A methionine on a beta strand is the landmark of this binding site, flanked by aromatic side chains and facing a helix that carries lysines and a glutamate. The site belongs to a nuclear transport factor 2 family protein from Pedobacter, and the binder is a nanobody. All structures and binding effects here are predictions, not measurements, and may be mistaken.

Target: MKNLILIALLSFSTVALAQTKSNTNSEVKSIESLGIALVDEQLAAYNTRDLEAFLSTYSDDIKIYSFPNKLSGEGKDYMTKVYGKFFKETPNLHCEIVNRTVLGNTIIDHEKVTGLTGGASMEAIAIYKLKDNKISEVYFISK

Starting nanobody: QVQLVESGGGLVQPGRSLRLSCAASGYIDDILTMAWYRQAPGKQRELVASIFVIGLKAYADSVKGRFTISRDNGKNTVYLQMNSLKPEDTAVYYCNVNHDKYWGQGTQVTVSS

Folding the sequences together gives this model.
């Protein structure tokens, strides 16, 4: 009698653990798909200099860093000012993704930007982190 | 009302290094871009490097890998580290803030044997 009850409790525990693991894996794939979609959406907006579409992919409390942890700016008012001016001044702006890595809530893009003032070009790593279905942090590594 | 003062220019041999500084004084609303331009005799002024307020840097192809732009967020100061200097880098170097809005007086860089 006592040994049969113990076996039944262990069986329930293994089923609950398997179901929890399956749900966690599904959440990770959902987050990755959302992250890819958001980063691709902001890239398309960037390449057409569509400020409203670009900003819509970011959270209100968006933080921009120079890697590893130097805060460059935060908030949508900051983003509006900086990118609004940038888009106006660079009518031929174009960003190409050379390579991408996706892991959970993180998308890492190797970016090449052309169409800058004076024929200059930019190459950087951008690390995008998601929170609450928006891009909430970006970390840049510049050459 | 706003002054940009460059320093650090001079005469150096090819392969040597120089570090330019530009300090902004006076009131500057919303510094979004700081940059270095250069003008060689008989040439148009050209962008050398720029740094955006978000920390991203852009370089002319002719200086990539040799020059590094940086800024001091607390001092309104931009720097240009120029390594492996070539005779073709000879020019007056100008500090710039917010594209065409504010310009320094320039500092001469001469690379010659």
């Amino acid at each position: 009698m006592k040994n049969l009850i113990l076996i039944a409790l262990l069986s329930f525990s293994t089923v609950a653990l398997a179901q929890t693991k399956s749900n966690t894996n599904s959440e990770v794939k959902s987050i990755e798909s959302l992250g890819i979609a958001l980063v691709d959406e902001q890239l398309a907006a960037y390449n057409t200099r569509d400020l409203e579409a670009f900003l819509s992919t970011y959270s209100d409390d968006i933080k921009i860093y120079s890697f590893p942890n130097k805060l460059s700016g935060e908030g949508k008012d900051y983003m509006t000012k900086v990118y609004g001016k940038f888009f106006k001044e660079t009518p031929n702006l174009h960003c190409e993704i050379v390579n991408r890595t996706v892991l959970g809530n993180t998308i890492i893009d190797h970016e090449k930007v052309t169409g800058l003032t004076g024929g200059a070009s930019m190459e950087a790593i951008a690390i995008y982190k998601l929170k609450d279905n928006k891009i909430s942090e970006v970390y840049f590594i510049s050459k | 009302q706003v002054q940009l003062v460059e320093s650090g220019g001079g005469l150096v041999q090819p392969g040597r290094s120089l570090r330019l500084s530009c300090a902004a004084s006076g009131y500057i609303d919303d510094i979004l871009t700081m940059a270095w331009y250069r003008q060689a005799p008989g040439k148009q002024r050209e962008l050398v490097a720029s740094i955006f307020v978000i920390g991203l840097k852009a370089y002319a192809d002719s200086v990539k890998g040799r020059f590094t732009i940086s800024r001091d967020n607390g001092k309104n100061t931009v720097y240009l580290q120029m390594n492996s200097l070539k005779p073709e880098d000879t020019a007056v170097y100008y500090c710039n803030v917010n594209h065409d809005k504010y310009w320094g007086q320039g500092t001469q860089v001469t690379v010659s044997s």

Numbering is sequential along each chain. The nanobody's CDR2 lies against that methionine, Met122, and its neighbors, while CDR1 and CDR3 meet the helix. Each mutant is built on and compared with the baseline, the best design so far.

## Mutant 1: D30A and L32R

With D30A and L32R in CDR1, computed binding goes down sharply. In the baseline, Asp30 forms a salt bridge with target Lys81, and Leu32 rests against target Lys81 and Lys85. The mutant has no reliable pose, but removing an acid and adding a positive charge beside two lysines plausibly causes repulsion.

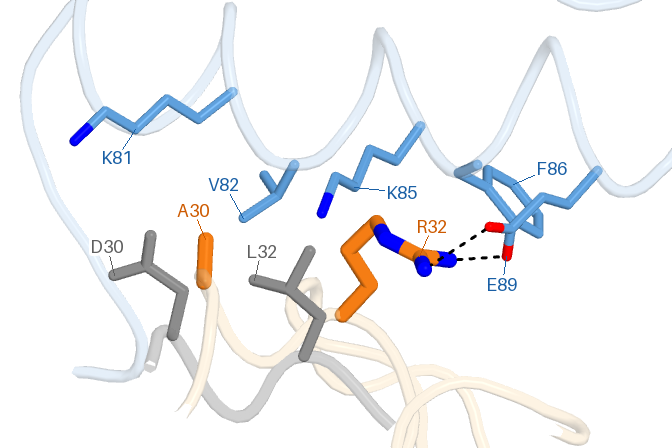
D30A and L32R near target Lys81 and Lys85, with old side chains gray, new ones orange and target residues blue. The close-ups each come from a single predicted structure, whose polar contacts are dashed; the text counts only contacts that most of the models share.

## Mutant 2: F52V and L56V

F52V and L56V in CDR2 bring a steep drop in computed binding. Phe52 originally touches target Phe86 and Met122, and Leu56 touches target Met122 and Phe140. Valines may be too short to cover this hydrophobic surface, though the mutant cannot be placed with confidence.

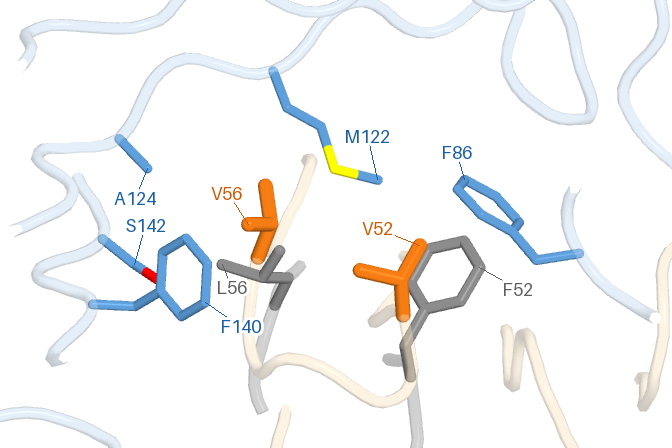
F52V and L56V beside target Phe86, Met122 and Phe140.

## Mutant 3: F52L and I54Q

Computed binding goes far down with F52L and I54Q. Baseline Ile54 nestles against target Tyr78 and Tyr83, its backbone hydrogen-bonded to target Ser72. A long polar glutamine may fit poorly there, but Phe52 loses its ring too, and no dependable pose shows which matters.

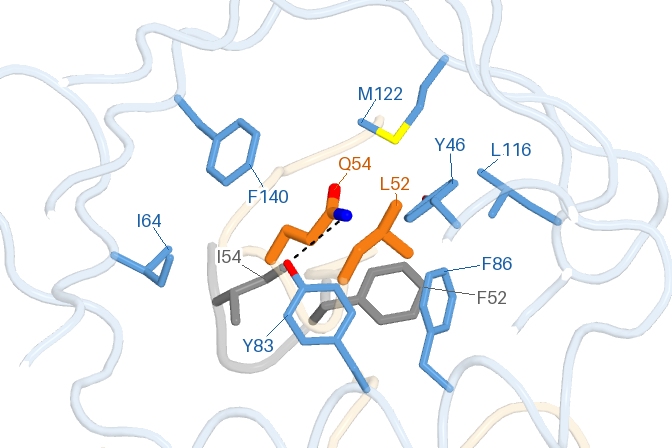
F52L and I54Q among target Tyr83, Phe86, Met122 and Phe140.

## Mutant 4: I54S and L56P

Pairing I54S with L56P sends computed binding well down. Serine offers little to the target tyrosines that Ile54 touched, and proline replaces Leu56's bulk with a ring that constrains the backbone. Either could unsettle CDR2, and the pose is uncertain.

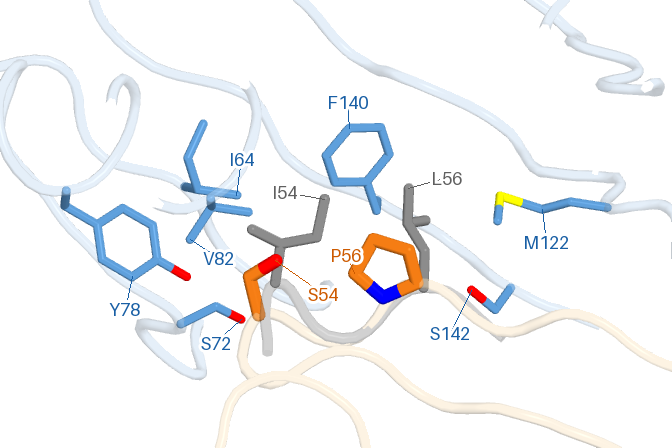
I54S and L56P, overlaid on the earlier design's pose, near target Tyr78, Met122 and Phe140.

## Mutant 5: Y59H

Y59H alone takes computed binding down. Tyr59 in CDR2 makes a backbone-to-backbone hydrogen bond with target Ser121, which histidine could also make, so the contacts do not explain the loss. No trustworthy pose emerges.

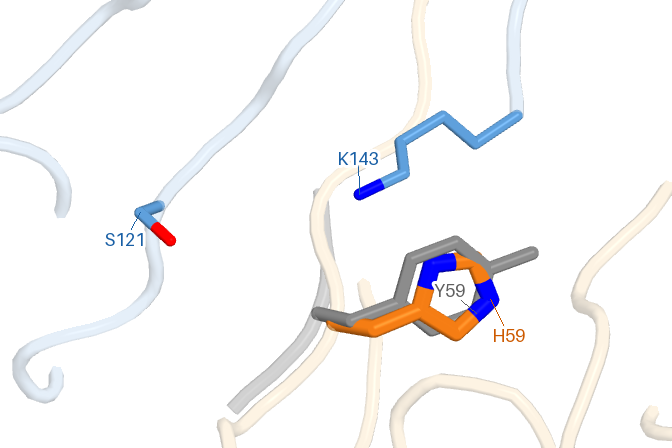
Y59H near target Ser121 and Lys143.

## Mutant 6: I54T and K101E

With I54T and K101E, computed binding goes up sharply, and this mutant becomes the baseline. Thr54 trades the target tyrosines for Ile64 and Phe140, and its backbone now bonds to target Ser66. The nanobody's Val53 takes over the bond to target Ser72, and framework Leu47 reaches target Thr117.

In CDR3, Lys101 had no stable contact, whereas Glu101 forms a salt bridge with target Lys85. Both the resettled CDR2 and the complementary charge may contribute.

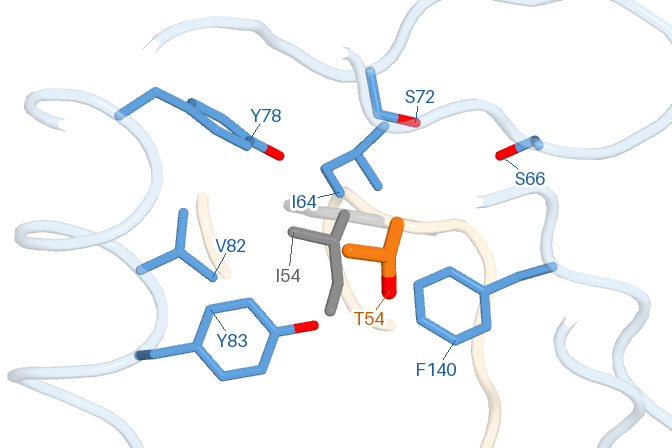
I54T among target Ile64, Ser66, Ser72, Tyr78, Tyr83 and Phe140.

## Mutant 7: D29E and K57P

Computed binding goes down with D29E and K57P. Glu29 only grazes target Lys81, where Asp29 had no lasting contact. Pro57 still touches target Ser142 but loses Lys57's backbone hydrogen bond to it, perhaps because proline has no amide hydrogen. Other contacts shift, and the nanobody's Ala58 leaves target Met122.

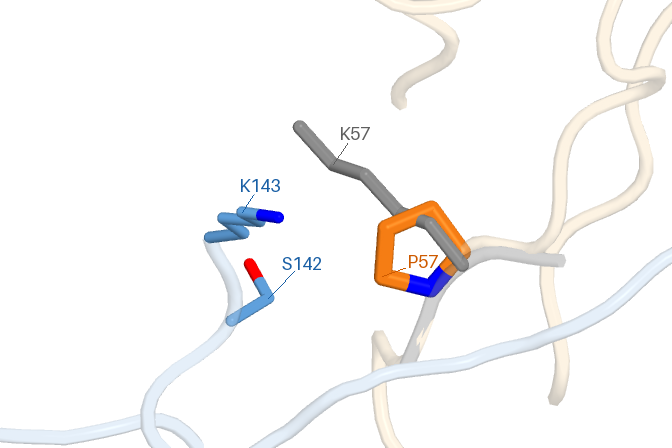
K57P beside target Ser142 and Lys143.

## Mutant 8: D30H and G55K

D30H and G55K produce a large fall in computed binding. Histidine removes the acid that paired with target Lys81. Lysine adds bulk and charge where Gly55 just brushed target Ser66 and Ser142. Both could hurt, and no convincing pose separates them.

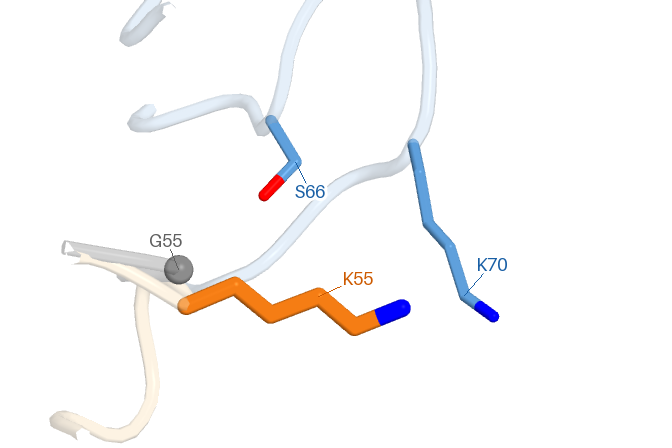
G55K near target Ser66 and Lys70.

## Mutant 9: H99K

H99K in CDR3 moves computed binding up and is carried forward. His99 simply lay against target Glu89. Lys99 keeps that contact and adds a hydrogen bond to the glutamate's backbone, probably helped by its longer, flexible side chain. No salt bridge appears, despite the opposite charges.

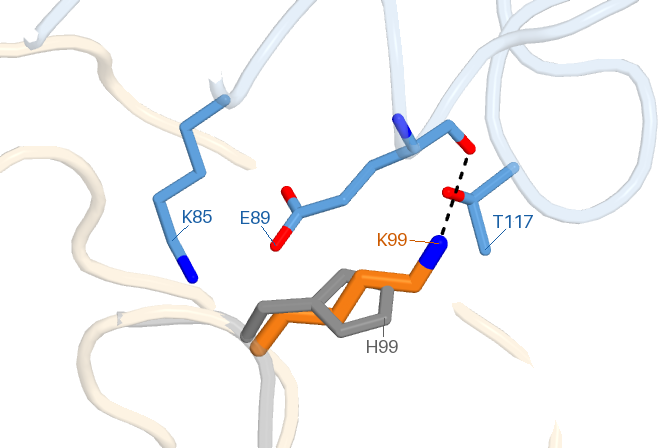
H99K near target Lys85, Glu89 and Thr117.

## Mutant 10: F52M and V53A

Computed binding goes up with F52M and V53A, and both join the baseline. Met52 keeps the contacts with target Phe86 and Met122, so an aromatic ring is dispensable here. Ala53 gives up valine's packing on target Val82 and its backbone bond to target Ser72.

Other nanobody residues fill in: Leu32 reaches target Val82, while Thr54 bonds to target Ser72 and touches Tyr83. The slimmer pair may let the loop seat better.

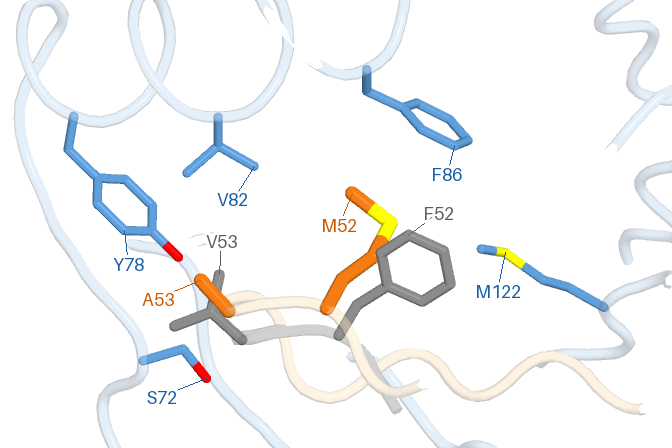
F52M and V53A near target Ser72, Tyr78, Val82, Phe86 and Met122.

## Mutant 11: A53G and L56T

A53G with L56T takes computed binding down. Gly53 loses alanine's faint touch on target Val82. Thr56 still meets target Met122 and Phe140, but the nanobody's Met52 slips off that methionine. Thinner hydrophobic cover may outweigh a new hydrogen bond from Tyr59 to the backbone of target Lys143.

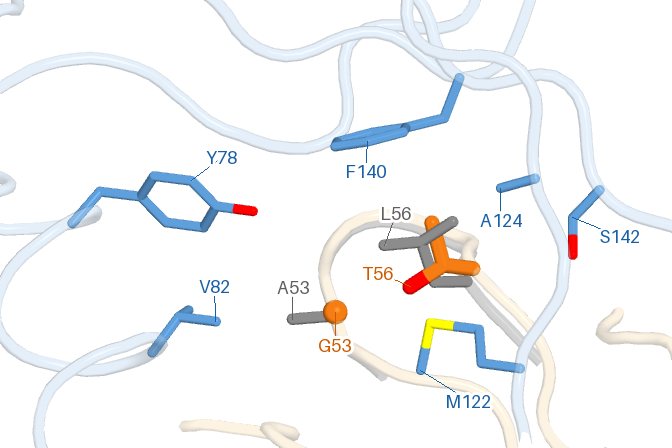
A53G and L56T near target Val82, Met122 and Phe140.

## Mutant 12: L32Q and Y59L

Computed binding goes down heavily with L32Q and Y59L. Gln32 keeps target Val82 and Lys85 but loses Lys81, and its amide may suit these nonpolar contacts less than leucine does. Leu59 preserves the backbone bond to target Ser121, while Thr54 loses its bond to target Ser72. These modest changes only partly explain so large a drop.

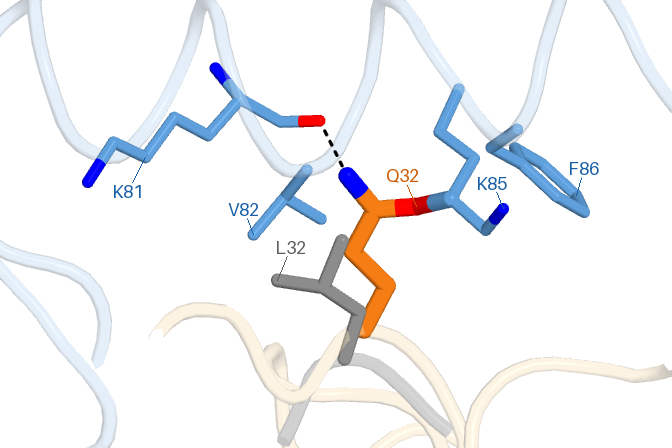
L32Q beside target Lys81, Val82 and Lys85.

## Mutant 13: L56F

On its own, L56F drives computed binding far down. Leu56 sat against target Met122 and Phe140, whereas the mutant finds no reliable pose. Phenylalanine is hydrophobic too, so its larger, rigid ring is the likely problem.

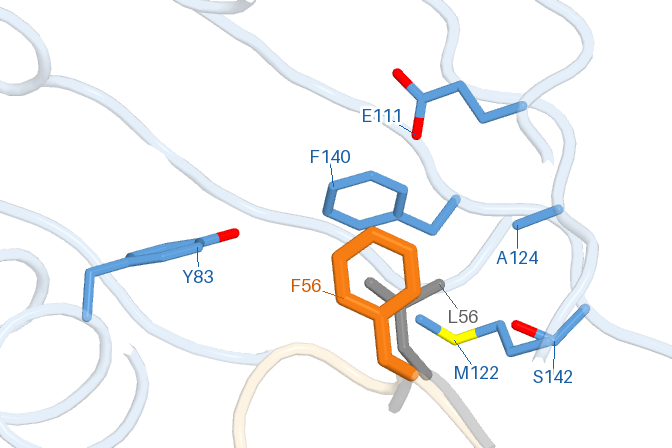
L56F near target Met122, Ala124 and Phe140.

## Mutant 14: T54N and K99R

T54N and K99R cause a large decline in computed binding. Asn54 retains target Phe140 but loses Ile64 and Tyr83, and its backbone bond moves from target Ser72 to Ser66. Arg99 keeps lysine's contacts with target Glu89 and even adds a salt bridge. Lost packing at position 54 is the more visible suspect, though neither substitution is isolated.

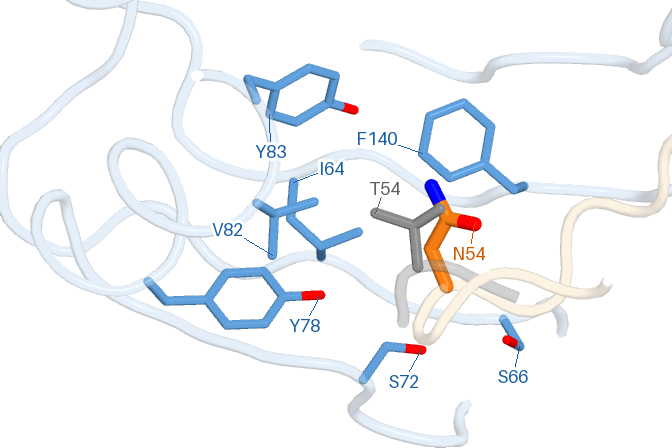
T54N among target Ile64, Ser66, Ser72, Tyr83 and Phe140.

## Mutant 15: T54I and K99H

Restoring two starting residues, through T54I and K99H, brings computed binding down. Ile54 touches target Ile64, Tyr78 and Tyr83 but lacks threonine's Phe140 contact and Ser72 bond. His99 hydrogen-bonds to target Glu89, though no longer to its backbone. Since H99K helped by itself, undoing it could account for the drop, leaving threonine's own contribution unresolved.

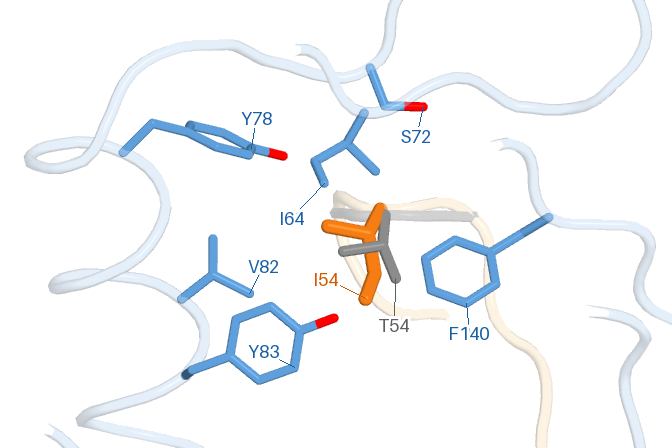
T54I near target Ile64, Ser72, Tyr78, Tyr83 and Phe140.

## Mutant 16: N98E and K99M

With N98E and K99M in CDR3, computed binding goes down steeply. Glu98 turns asparagine's packing on target Lys85 into a salt bridge, but Met99 cannot donate lysine's hydrogen bond to target Glu89. Packing is also lost between Asp30 and target Lys81, and between Thr54 and target Tyr83. A second acid for Lys85, already paired with the nanobody's Glu101, may add too little to compensate.

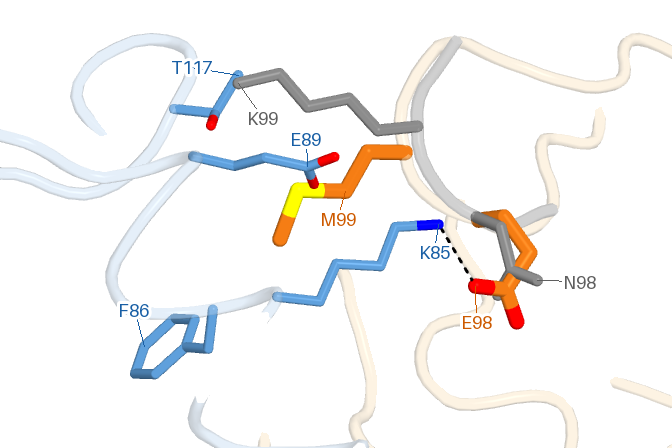
N98E and K99M near target Lys85 and Glu89.

## Mutant 17: L56F and K57S

Computed binding goes far down with L56F and K57S, and the pose is unresolved. Serine shortens the side chain that lay against target Ser142. L56F alone already caused a large loss, so this says little about position 57.

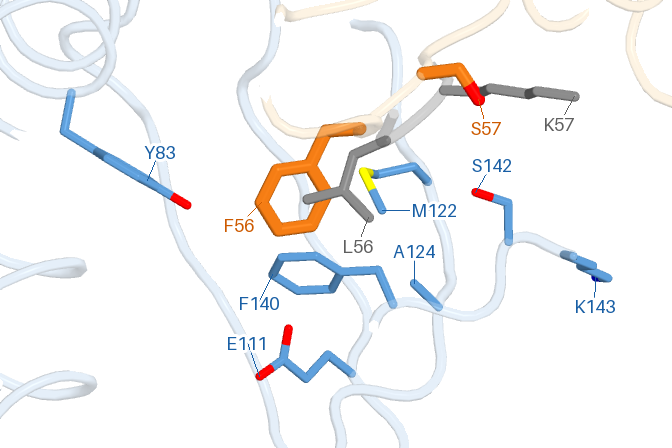
L56F and K57S near target Met122, Phe140 and Ser142.

## Mutant 18: G55H

G55H sends computed binding down. Gly55 skimmed target Ser66, Ser72 and Ser142. Histidine presses on Ser66, but neighboring Thr54 loses its backbone bond to target Ser72. The loop probably benefits from glycine's small size or backbone freedom.

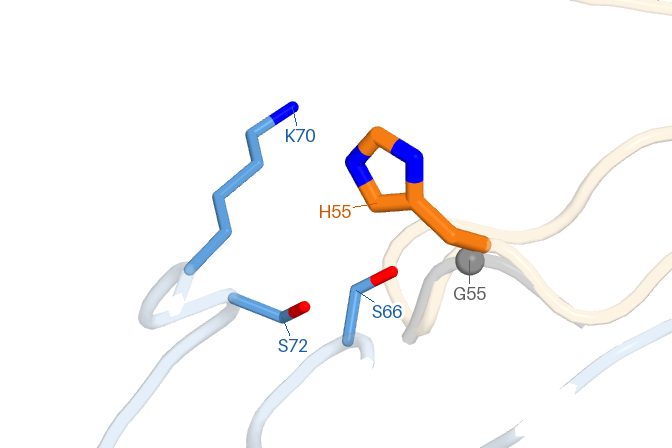
G55H near target Ser66, Lys70 and Ser72.

## The resulting design

Mutant 10 is the best overall, carrying F52M, V53A, I54T, H99K and K101E. Its computed binding is far above that of the start, and its interface is predicted with confidence.

Final nanobody: QVQLVESGGGLVQPGRSLRLSCAASGYIDDILTMAWYRQAPGKQRELVASIMATGLKAYADSVKGRFTISRDNGKNTVYLQMNSLKPEDTAVYYCNVNKDEYWGQGTQVTVSS

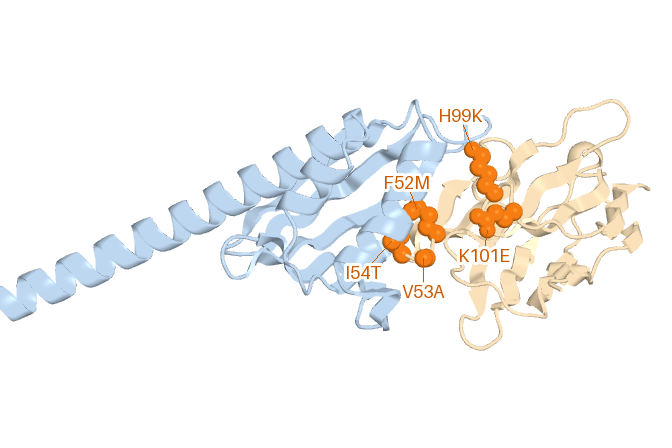
The final complex, with the target pale blue, the nanobody pale orange and side chains that differ from the start as orange spheres.

## What this target wants

The predictions favor a CDR2 with moderately sized hydrophobic side chains around target Phe86, Met122 and Phe140: methionine at binder position 52 and leucine at 56. Between them, they favor a small Ala53, a compact Thr54 and Gly55, although the first two were gained only in paired substitutions. Backbone hydrogen bonds from binder positions 54, 57 and 59 to target Ser72, Ser142 and Ser121 hold this loop, with tyrosine preferred at 59.

Along the target helix, the predictions favor binder acids at 30 and 101 for Lys81 and Lys85, a nonpolar Leu32 against those lysines and Val82, and Lys99 reaching the backbone of Glu89.

The clearest things to avoid are phenylalanine at binder position 56 and histidine at 55 or 59. Paired substitutions also caution against shrinking Leu56, removing Asp30, or putting an amide at 32 or 54. An extra salt bridge is no guarantee of better computed binding when packing is lost elsewhere.